Researcher: The target is a bacterial DUF4160 domain-containing protein, and the binder is a nanobody. Residues are counted sequentially along each chain.
Target: MFSSFDGVRIYIYPRDHNPAHFHAYYAEYEALINSRTLEIMVGELPGKQLKRVLKWAGLVQNELLDEFIRLQQL
Starting nanobody: QVQLQESGGGLVQPGGSLRLSCAASGDISRITFMGWYRQSPGKQRELVATITKRGKENHVYSVKGRFTISRENAKNAWYLQMNSLKPEDTGVYYCHAGVIFRPLSWGQGTQVTVSS

Structure prediction before any mutation:
């Protein structure tokens, strides 16, 4: 688990597909969000949670990218 | 674990149609969304279409209006109806599923070839 806040859990997985992305989970929802563009690639989140996640991701974007790159080398 | 099995690929002429199917088994209650990626030779996989549990659809711009994704909950299956096929649609098509707290689950892929 990369981060957790407000019932949201953020995961970045080893040996995952490109482009660089993270998984955001909230209740039964999942969205894959591009770490470079901060746009949803697939899935959905409720609007409030999506806004919160995107705001947070903008603050830690370099860390999200670095962790994705590190995990693909494992 | 969730296992995915594709079917329905093949060879068609430009302008033709194919219908791809994907059946899910295993821990299917944890699936969050499902859909299709494709991969042409020498390229990375690209998203084609997805549908969420709540029916939200997403399509890549190049296939919008030509491809339709649908879900059959009773069979734990989803389908990609591909119409007006073009040579650029040629590739290996992978079904995929989002699974809560796991990486995407992927099928083995099915070849689609659009050629004269």
């Amino acid at each position: 688990m990369f981060s957790s806040f407000d019932g949201v859990r953020i995961y970045i997985y080893p040996r995952d597909h490109n482009p660089a992305h993270f998984h955001a989970y909230y209740a039964e929802y999942e969205a894959l969000i591009n770490s470079r563009t901060l746009e949803i690639m697939v899935g959905e989140l409720p609007g409030k949670q999506l806004k919160r996640v995107l705001k947070w991701a903008g603050l830690v974007q370099n860390e999200l990218l670095d962790e994705f790159i590190r995990l693909q080398q494992l | 674990q969730v296992q995915l099995q594709e079917s329905g690929g093949g060879l068609v002429q430009p302008g033709g149609s194919l219908r791809l199917s994907c059946a899910a088994s295993g821990d299917i209650s944890r699936i969050t969304f499902m859909g299709w990626y494709r991969q042409s030779p020498g390229k990375q996989r690209e998203l084609v279409a997805t549908i969420t549990k709540r029916g939200k659809e997403n399509h890549v711009y190049s296939v919008k209006g030509r491809f339709t994704i649908s879900r059959e909950n009773a069979k734990n299956a989803w389908y990609l109806q591909m119409n007006s096929l073009k040579p650029e649609d040629t590739g290996v098509y992978y079904c995929h599923a989002g699974v809560i707290f796991r990486p995407l689950s992927w099928g083995q892929g099915t070849q689609v070839t659009v050629s004269s």
Structures and outcomes here are all computed: the labels rest on predicted interface scores, not on measured affinities.

Researcher: Round one combines F33Q in CDR1, T50I in CDR2 and F101Y in CDR3. In the parent sequence, Phe33 packs against the target's Glu30, Leu32, Val42 and Gly43, and Thr50 against its Val42. Phe101 sits on the target's Arg9, Tyr11 and Tyr25, with backbone hydrogen bonds to Tyr13 and Tyr25. What happens?

Modeller: A large predicted loss, so the parent sequence stays. The model finds no placement it trusts, which leaves no new contacts to read. One likely factor is Gln33, which puts a polar amide where an aromatic ring met the target's Leu32 and Val42.

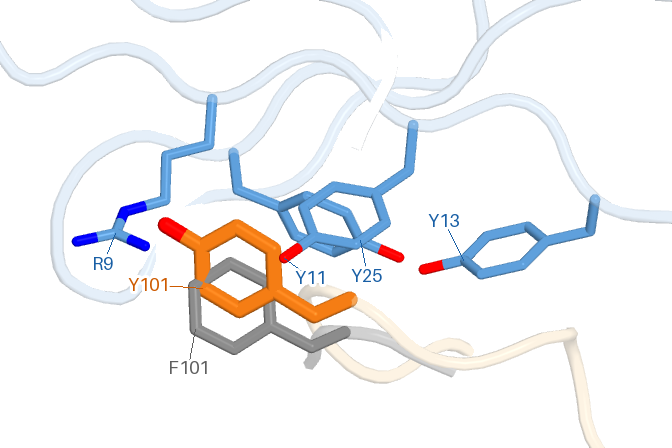
F101Y beside the target's Arg9, Tyr11, Tyr13 and Tyr25, laid onto the earlier pose, with the old side chain gray, the new one orange and the target blue. Dashes in these pictures mark polar contacts in a single prediction; the description keeps to bonds found in a majority of the models.

Researcher: Next, F33D joins two CDR2 mutations, R54Y and K56D. Arg54 forms a salt bridge with the target's Glu28 and hydrogen-bonds and packs with its Tyr29; Lys56 lies against its Glu44. Does the patch tolerate this?

Modeller: By the score, the triple mutant is far inferior, and again no reliable pose emerges. Charge is the probable problem: two new aspartates arrive near the target's Glu30 and Glu44, while a positive arginine disappears. The parent sequence is unchanged.

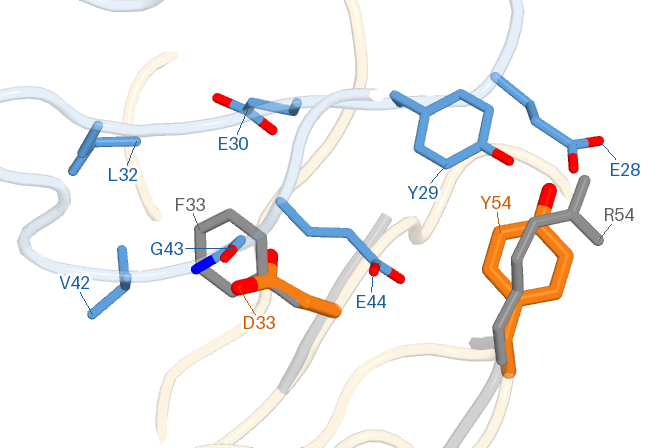
F33D and R54Y near the target's Glu28, Tyr29, Glu30, Leu32, Val42, Gly43 and Glu44, laid onto the earlier pose.

Researcher: Round three stays in CDR3: G98V, V99P and P103N. Gly98 only brushes the target's Glu30, Val99 grazes Tyr25 and Glu30, and Pro103 packs on Tyr13. With so little contact at 98 and 99, is there room to change?

Modeller: The predicted effect is strongly negative, and the parent sequence is kept. No dependable pose comes back. Since the lost contacts are small, backbone freedom may matter more: valine and proline are both more restricted than the residues they replace.

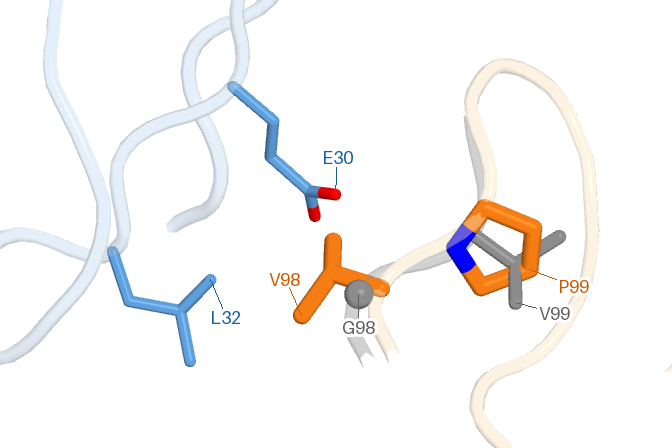
G98V and V99P near the target's Glu30 and Leu32, laid onto the earlier pose.

Researcher: Now four mutations: T32S in CDR1, with I100V, F101L and P103E in CDR3. Thr32 hydrogen-bonds to and packs on the target's Glu30, and Ile100 packs on its Tyr25. Phe101 and Pro103 make the contacts already described. Are these milder swaps accepted?

Modeller: No, the model predicts a large loss and cannot settle the binder on the target. Leu101 stays greasy but lacks the aromatic ring that lay against the target's Tyr11 and Tyr25, which may contribute. The parent sequence carries on.

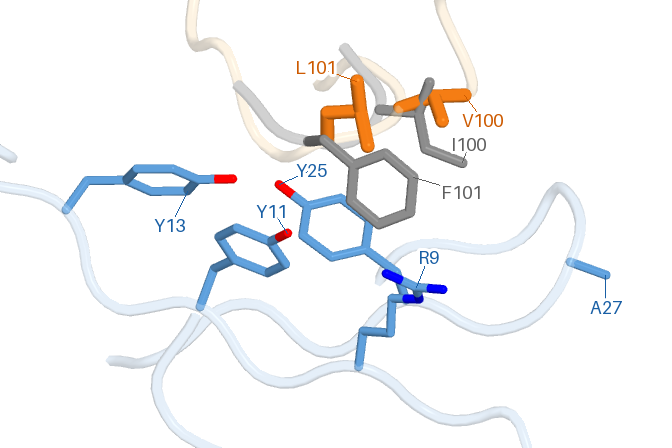
F101L and I100V beside the target's Arg9, Tyr11, Tyr13, Tyr25 and Ala27, laid onto the earlier pose.

Researcher: Round five takes T32N with I100R, F101G and R102A. Arg102's listed contacts are backbone hydrogen bonds to the target's Tyr13 and Tyr25. What does the model make of it?

Modeller: It scores far below the parent sequence, which therefore remains. The predicted interface is too uncertain to interpret. Gly101 has no side chain to fill the place of Phe101, a plausible part of the cost, though four mutations came together.

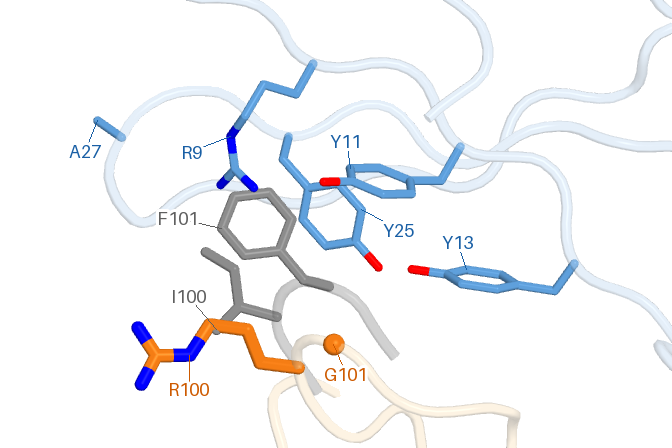
F101G and I100R beside the target's Arg9, Tyr11, Tyr13, Tyr25 and Ala27.

Researcher: F33K, F101Y, P103I and L104I come next. Leu104 packs on the target's His17 and Leu32. Could a lysine at 33 exploit the nearby Glu30?

Modeller: The prediction gives no sign of it: the loss is large and the pose unreliable. Lys33 could in principle attract Glu30, but its charge also faces the target's Leu32 and Val42, a poor match. We keep the parent sequence.

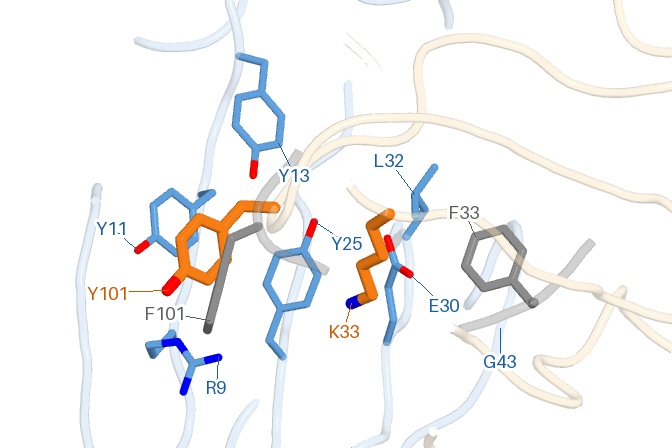
F101Y and F33K near the target's Arg9, Tyr11, Tyr13, Tyr25, Glu30, Leu32 and Gly43.

Researcher: Round seven is all CDR3: V99I, I100M, R102N and L104P. The old residues graze Tyr25 and Glu30 (Val99), pack on Tyr25 (Ile100), bond through the backbone to Tyr13 and Tyr25 (Arg102), and pack on His17 and Leu32 (Leu104), all on the target.

Modeller: Here the model predicts a large gain, and this quartet becomes the parent sequence. Met100 now touches the target's Glu28 as well as Tyr25, perhaps because its side chain is longer. Asn102 keeps both backbone hydrogen bonds, Ile99 still only grazes, and Pro104 moves to the target's Asp16 and His23. Yet Leu47 loses Val42 and Phe101 loses its backbone bonds, so contacts alone don't explain the size of the gain, nor which mutation earns it.

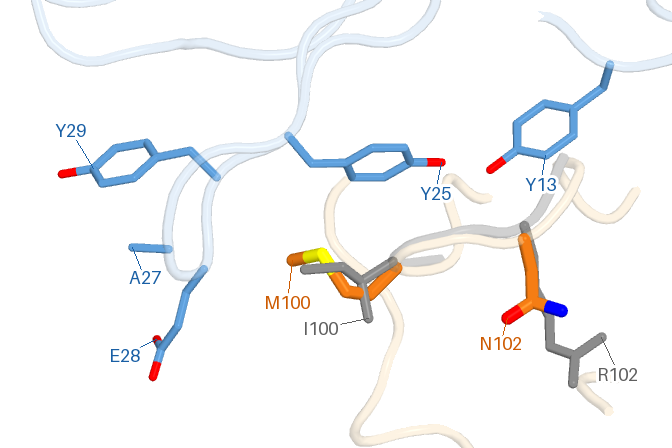
I100M and R102N near the target's Tyr13, Tyr25, Ala27, Glu28 and Tyr29.

Researcher: From this new parent, round eight changes CDR2: T50Y, T52H and R54L. Thr50 packs on the target's Val42, Thr52 packs on Gly43 and Glu44 and hydrogen-bonds to Glu44, and Arg54 hydrogen-bonds and packs with Tyr29.

Modeller: A predicted loss, though not a large one, so the parent sequence holds. Tyr50 actually gains, adding Gly43 and a hydrogen bond to its backbone. His52 packs on the target's Tyr29 and Glu44 but drops the hydrogen bond, and Leu54 hardly meets Tyr29. Leucine can neither hydrogen-bond through its side chain nor offer charge, which may outweigh the gain at 50.

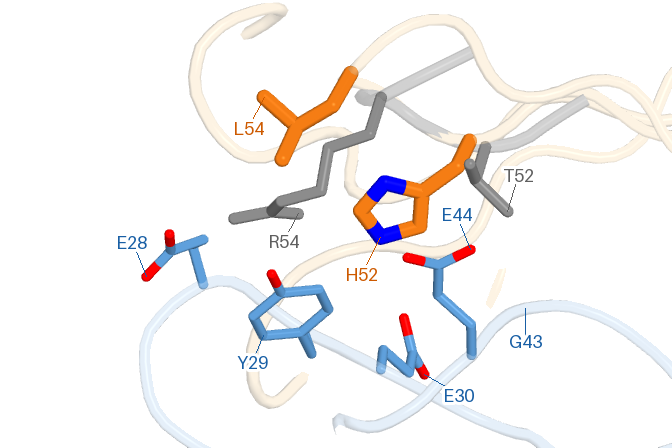
T52H and R54L near the target's Glu28, Tyr29, Glu30, Gly43 and Glu44.

Researcher: Round nine pairs T50V with two CDR3 mutations, M100V and P104N. The parent's Met100 packs on the target's Tyr25 and Glu28, Pro104 on its Asp16 and His23.

Modeller: Far inferior by the score, with no trustworthy pose, so nothing carries forward. Valine is shorter than methionine and probably reaches less of the target, but the other two mutations share the suspicion.

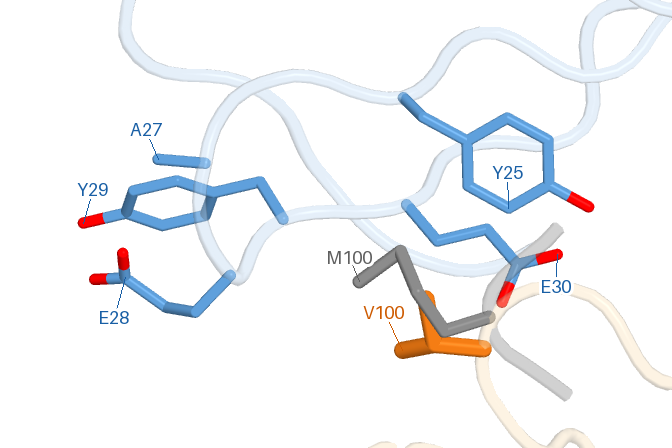
M100V near the target's Tyr25, Ala27, Glu28, Tyr29 and Glu30.

Researcher: What about F33K, R54Y, N102Y and P103L together? Phe33, Arg54 and Pro103 keep the target contacts already given, and Asn102 holds Tyr13 and Tyr25 through its backbone.

Modeller: The predicted effect is negative, and large. The model offers no clear binding arrangement, and the parent sequence stands. Replacing Arg54 with tyrosine removes a positive charge close to the target's Glu28, a reasonable partial explanation.

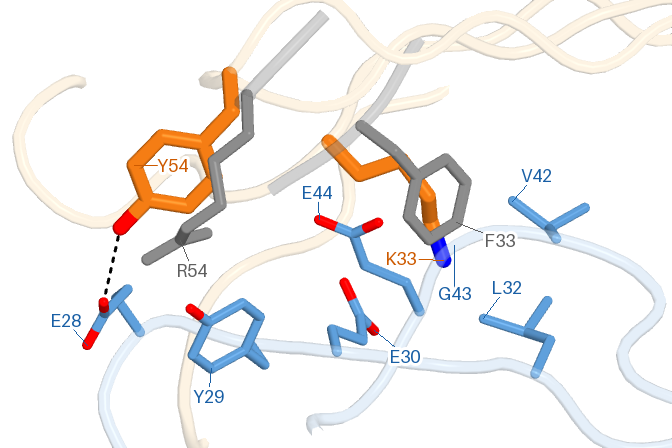
F33K and R54Y near the target's Glu28, Tyr29, Glu30, Leu32, Val42, Gly43 and Glu44.

Researcher: Round eleven is R54H, F101G and P104T. At this stage Phe101 packs on the target's Arg9, Tyr11 and Tyr25 without backbone bonds.

Modeller: The model expects a loss of moderate size, and the parent sequence is retained. His54 still packs on the target's Tyr29 but loses the hydrogen bond. Gly101 gains a backbone bond to Tyr13 while giving up all its packing, likely a poor exchange because glycine has no side chain. Thr104 moves to Leu32 and Met100 adds Tyr29, but Phe33 loses Glu30 and the binder's Tyr37 loses His17.

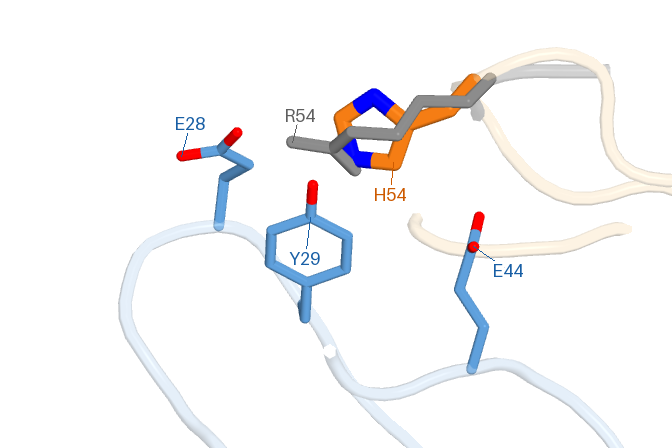
R54H near the target's Glu28, Tyr29 and Glu44.

Researcher: T32K, F33D and P103I are next. Thr32 and Phe33 both touch the target's Glu30, and Pro103 its Tyr13. Does a lysine beside an aspartate balance out?

Modeller: Apparently not. A large loss is predicted, without a usable pose, and the parent sequence persists. Asp33 probably meets repulsion from Glu30, whatever Lys32 might offer.

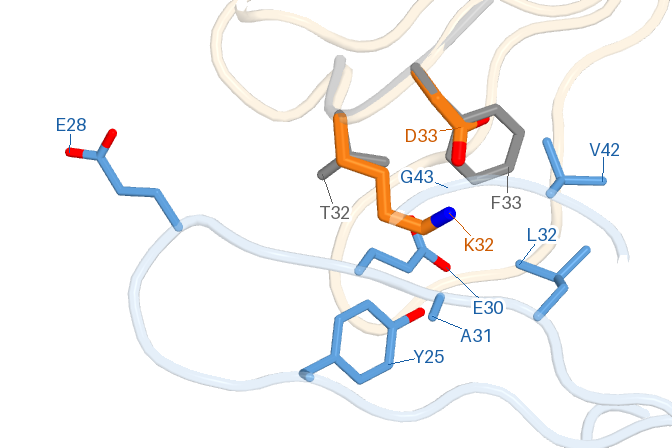
T32K and F33D near the target's Tyr25, Glu28, Glu30, Ala31, Leu32, Val42 and Gly43, laid onto the earlier pose.

Researcher: Round thirteen has T32R, F33Y, I99M and F101L. Ile99 only skims the target's Tyr25 and Glu30; the other three make their established contacts.

Modeller: Much inferior by the score, so the parent sequence survives. This time there is a pose to read, and it has shifted. Arg32 forms a salt bridge with the target's Glu30, and Tyr33 keeps Leu32 and Val42. Leu47 and Thr50 pick up Met41, and Lys56 picks up Gly43. However, Met99 and Leu101 have no lasting contact, and Thr52 loses Gly43 and Glu44. Losing the aromatic ring at 101 may cost more than the new salt bridge returns.

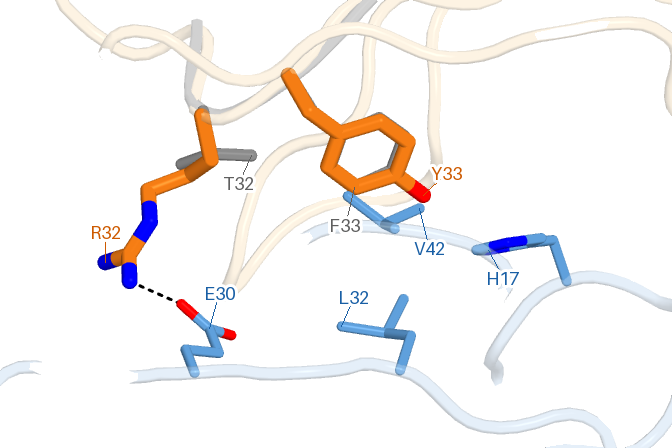
F33Y and T32R near the target's His17, Glu30, Leu32 and Val42, with the old binder laid onto the new pose.

Researcher: Now F33W, R54S, G98K and N102G. The old residues pack on the Glu30 to Gly43 patch (Phe33), hold Tyr29 (Arg54), brush Glu30 (Gly98) and bond to Tyr13 and Tyr25 by backbone (Asn102).

Modeller: Another large predicted loss, with the binder's position unresolved and the parent sequence intact. Ser54 is short and uncharged, so it probably cannot replace arginine. Whether Trp33 is harmful by itself stays open.

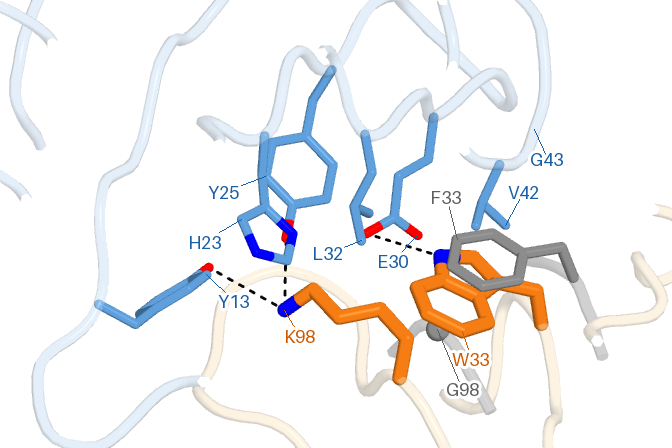
F33W and G98K near the target's Tyr13, His23, Tyr25, Glu30, Leu32, Val42 and Gly43.

Researcher: Round fifteen tries F33Y, K53L and P103R. Phe33 packs on Glu30, Leu32, Val42 and Gly43, Lys53 merely nears Glu28, and Pro103 packs on Tyr13.

Modeller: This combination is superior by the score, a clear predicted gain, and becomes the parent sequence. Arg103 packs on the target's Tyr13, Arg15 and Asp16, and its side chain hydrogen-bonds to the backbone of Pro14. Its length and positive charge plausibly suit Asp16, despite like charge near Arg15. Tyr33 gives up only Glu30, and Leu53 has no firm contact. Phe101 regains its backbone bonds and Pro104 adds His17. The three mutations are not separated.

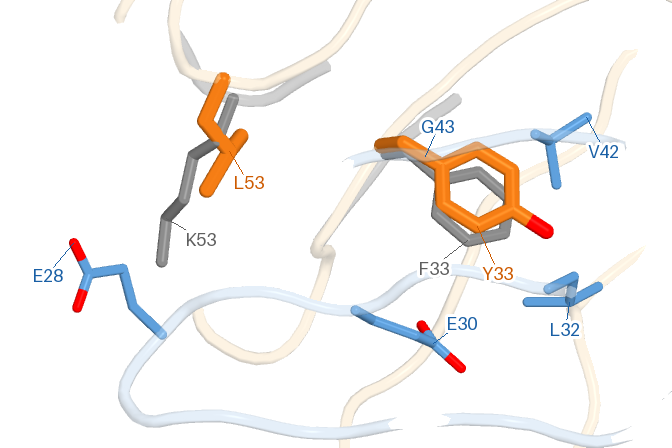
F33Y and K53L near the target's Glu28, Glu30, Leu32, Val42 and Gly43.

Researcher: Y33F, R54H, N102R and P104D then start from that parent. Tyr33 packs on Leu32, Val42 and Gly43. Arg54 now has its salt bridge with Glu28 again, plus Tyr29 and Glu44. Asn102 bonds by backbone to Tyr13 and Tyr25, and Pro104 packs on His17 and His23.

Modeller: The model predicts a large loss, and the parent sequence remains. Oddly, many contacts survive. Phe33 recovers Glu30, His54 hydrogen-bonds to Glu28, Arg102 keeps both backbone bonds, and Asp104 hydrogen-bonds to His17. Losing Arg54's salt bridge may hurt, but the contacts don't account for so large a drop.

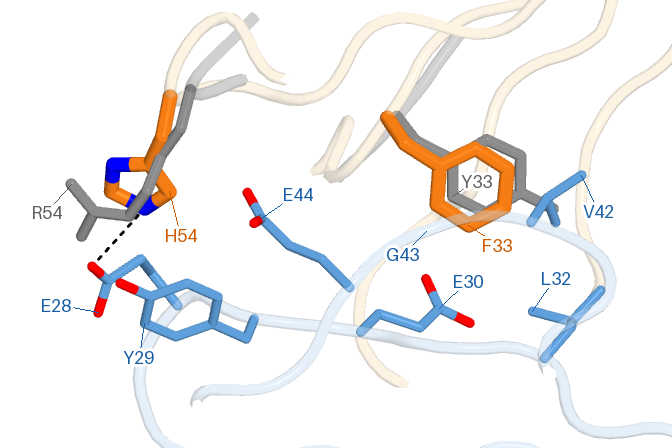
Y33F and R54H near the target's Glu28, Tyr29, Glu30, Leu32, Val42, Gly43 and Glu44.

Researcher: And T32Y, K56Y, F101T and R103V? Thr32 holds Glu30, Lys56 packs on Glu44, Phe101 has its packing and backbone bonds, and Arg103 spans Tyr13 to Asp16.

Modeller: A large predicted loss, with no believable pose; the parent sequence stays in place. Thr101 is small and not aromatic, a likely weakness among the target's Tyr11 and Tyr25.

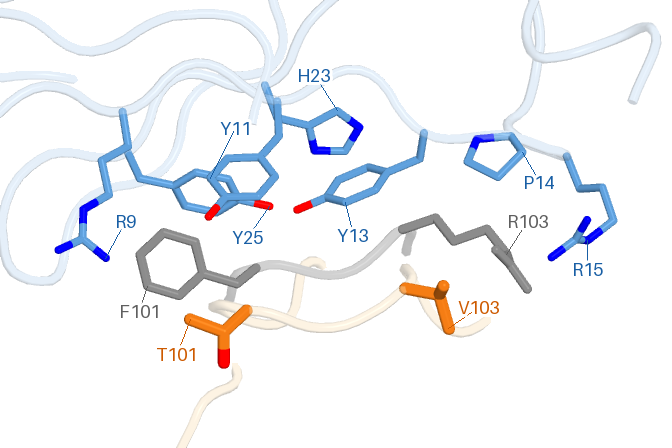
R103V and F101T near the target's Arg9, Tyr11, Tyr13, Pro14, Arg15, His23 and Tyr25, laid onto the earlier pose.

Researcher: Which sequence stands as the overall best?

Modeller: The one from round fifteen, with a large predicted gain over the start and a moderately confident predicted interface. It carries F33Y, K53L, V99I, I100M, R102N, P103R and L104P.
Final nanobody: QVQLQESGGGLVQPGGSLRLSCAASGDISRITYMGWYRQSPGKQRELVATITLRGKENHVYSVKGRFTISRENAKNAWYLQMNSLKPEDTGVYYCHAGIMFNRPSWGQGTQVTVSS

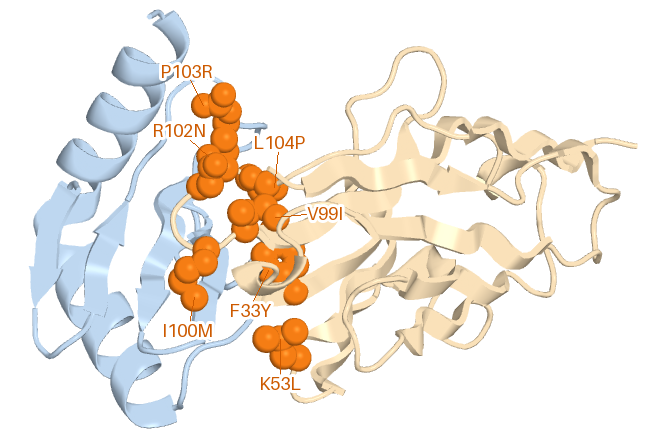
The whole final complex, with the target pale blue, the binder pale orange and the side chains that differ from the start as orange spheres.

Researcher: So what does this target want from a binder?

Modeller: The predictions favor an aromatic residue at 33, against the target's Leu32, Val42 and Gly43. Tyrosine is in the best design, but it also appears in a losing round, and aspartate, lysine, glutamine and tryptophan appear only in losing ones. At 101, phenylalanine is the one to keep: tyrosine, leucine, glycine and threonine all sit in losing combinations.

Arg54 suits the acidic Glu28 and neighboring Tyr29, and no replacement tried there wins. Thr32, Thr52 and Lys56 are also best left alone, since they meet Glu30 and Glu44; aspartate nearby is a poor bet. In CDR3, the favored set is Met100, Asn102, Arg103 and Pro104, with Arg103 reaching toward Asp16. Position 102 works through its backbone, yet its side chain is not free to vary on this evidence.

Most mutations were tested in groups, so these are preferences to test singly, not settled rules.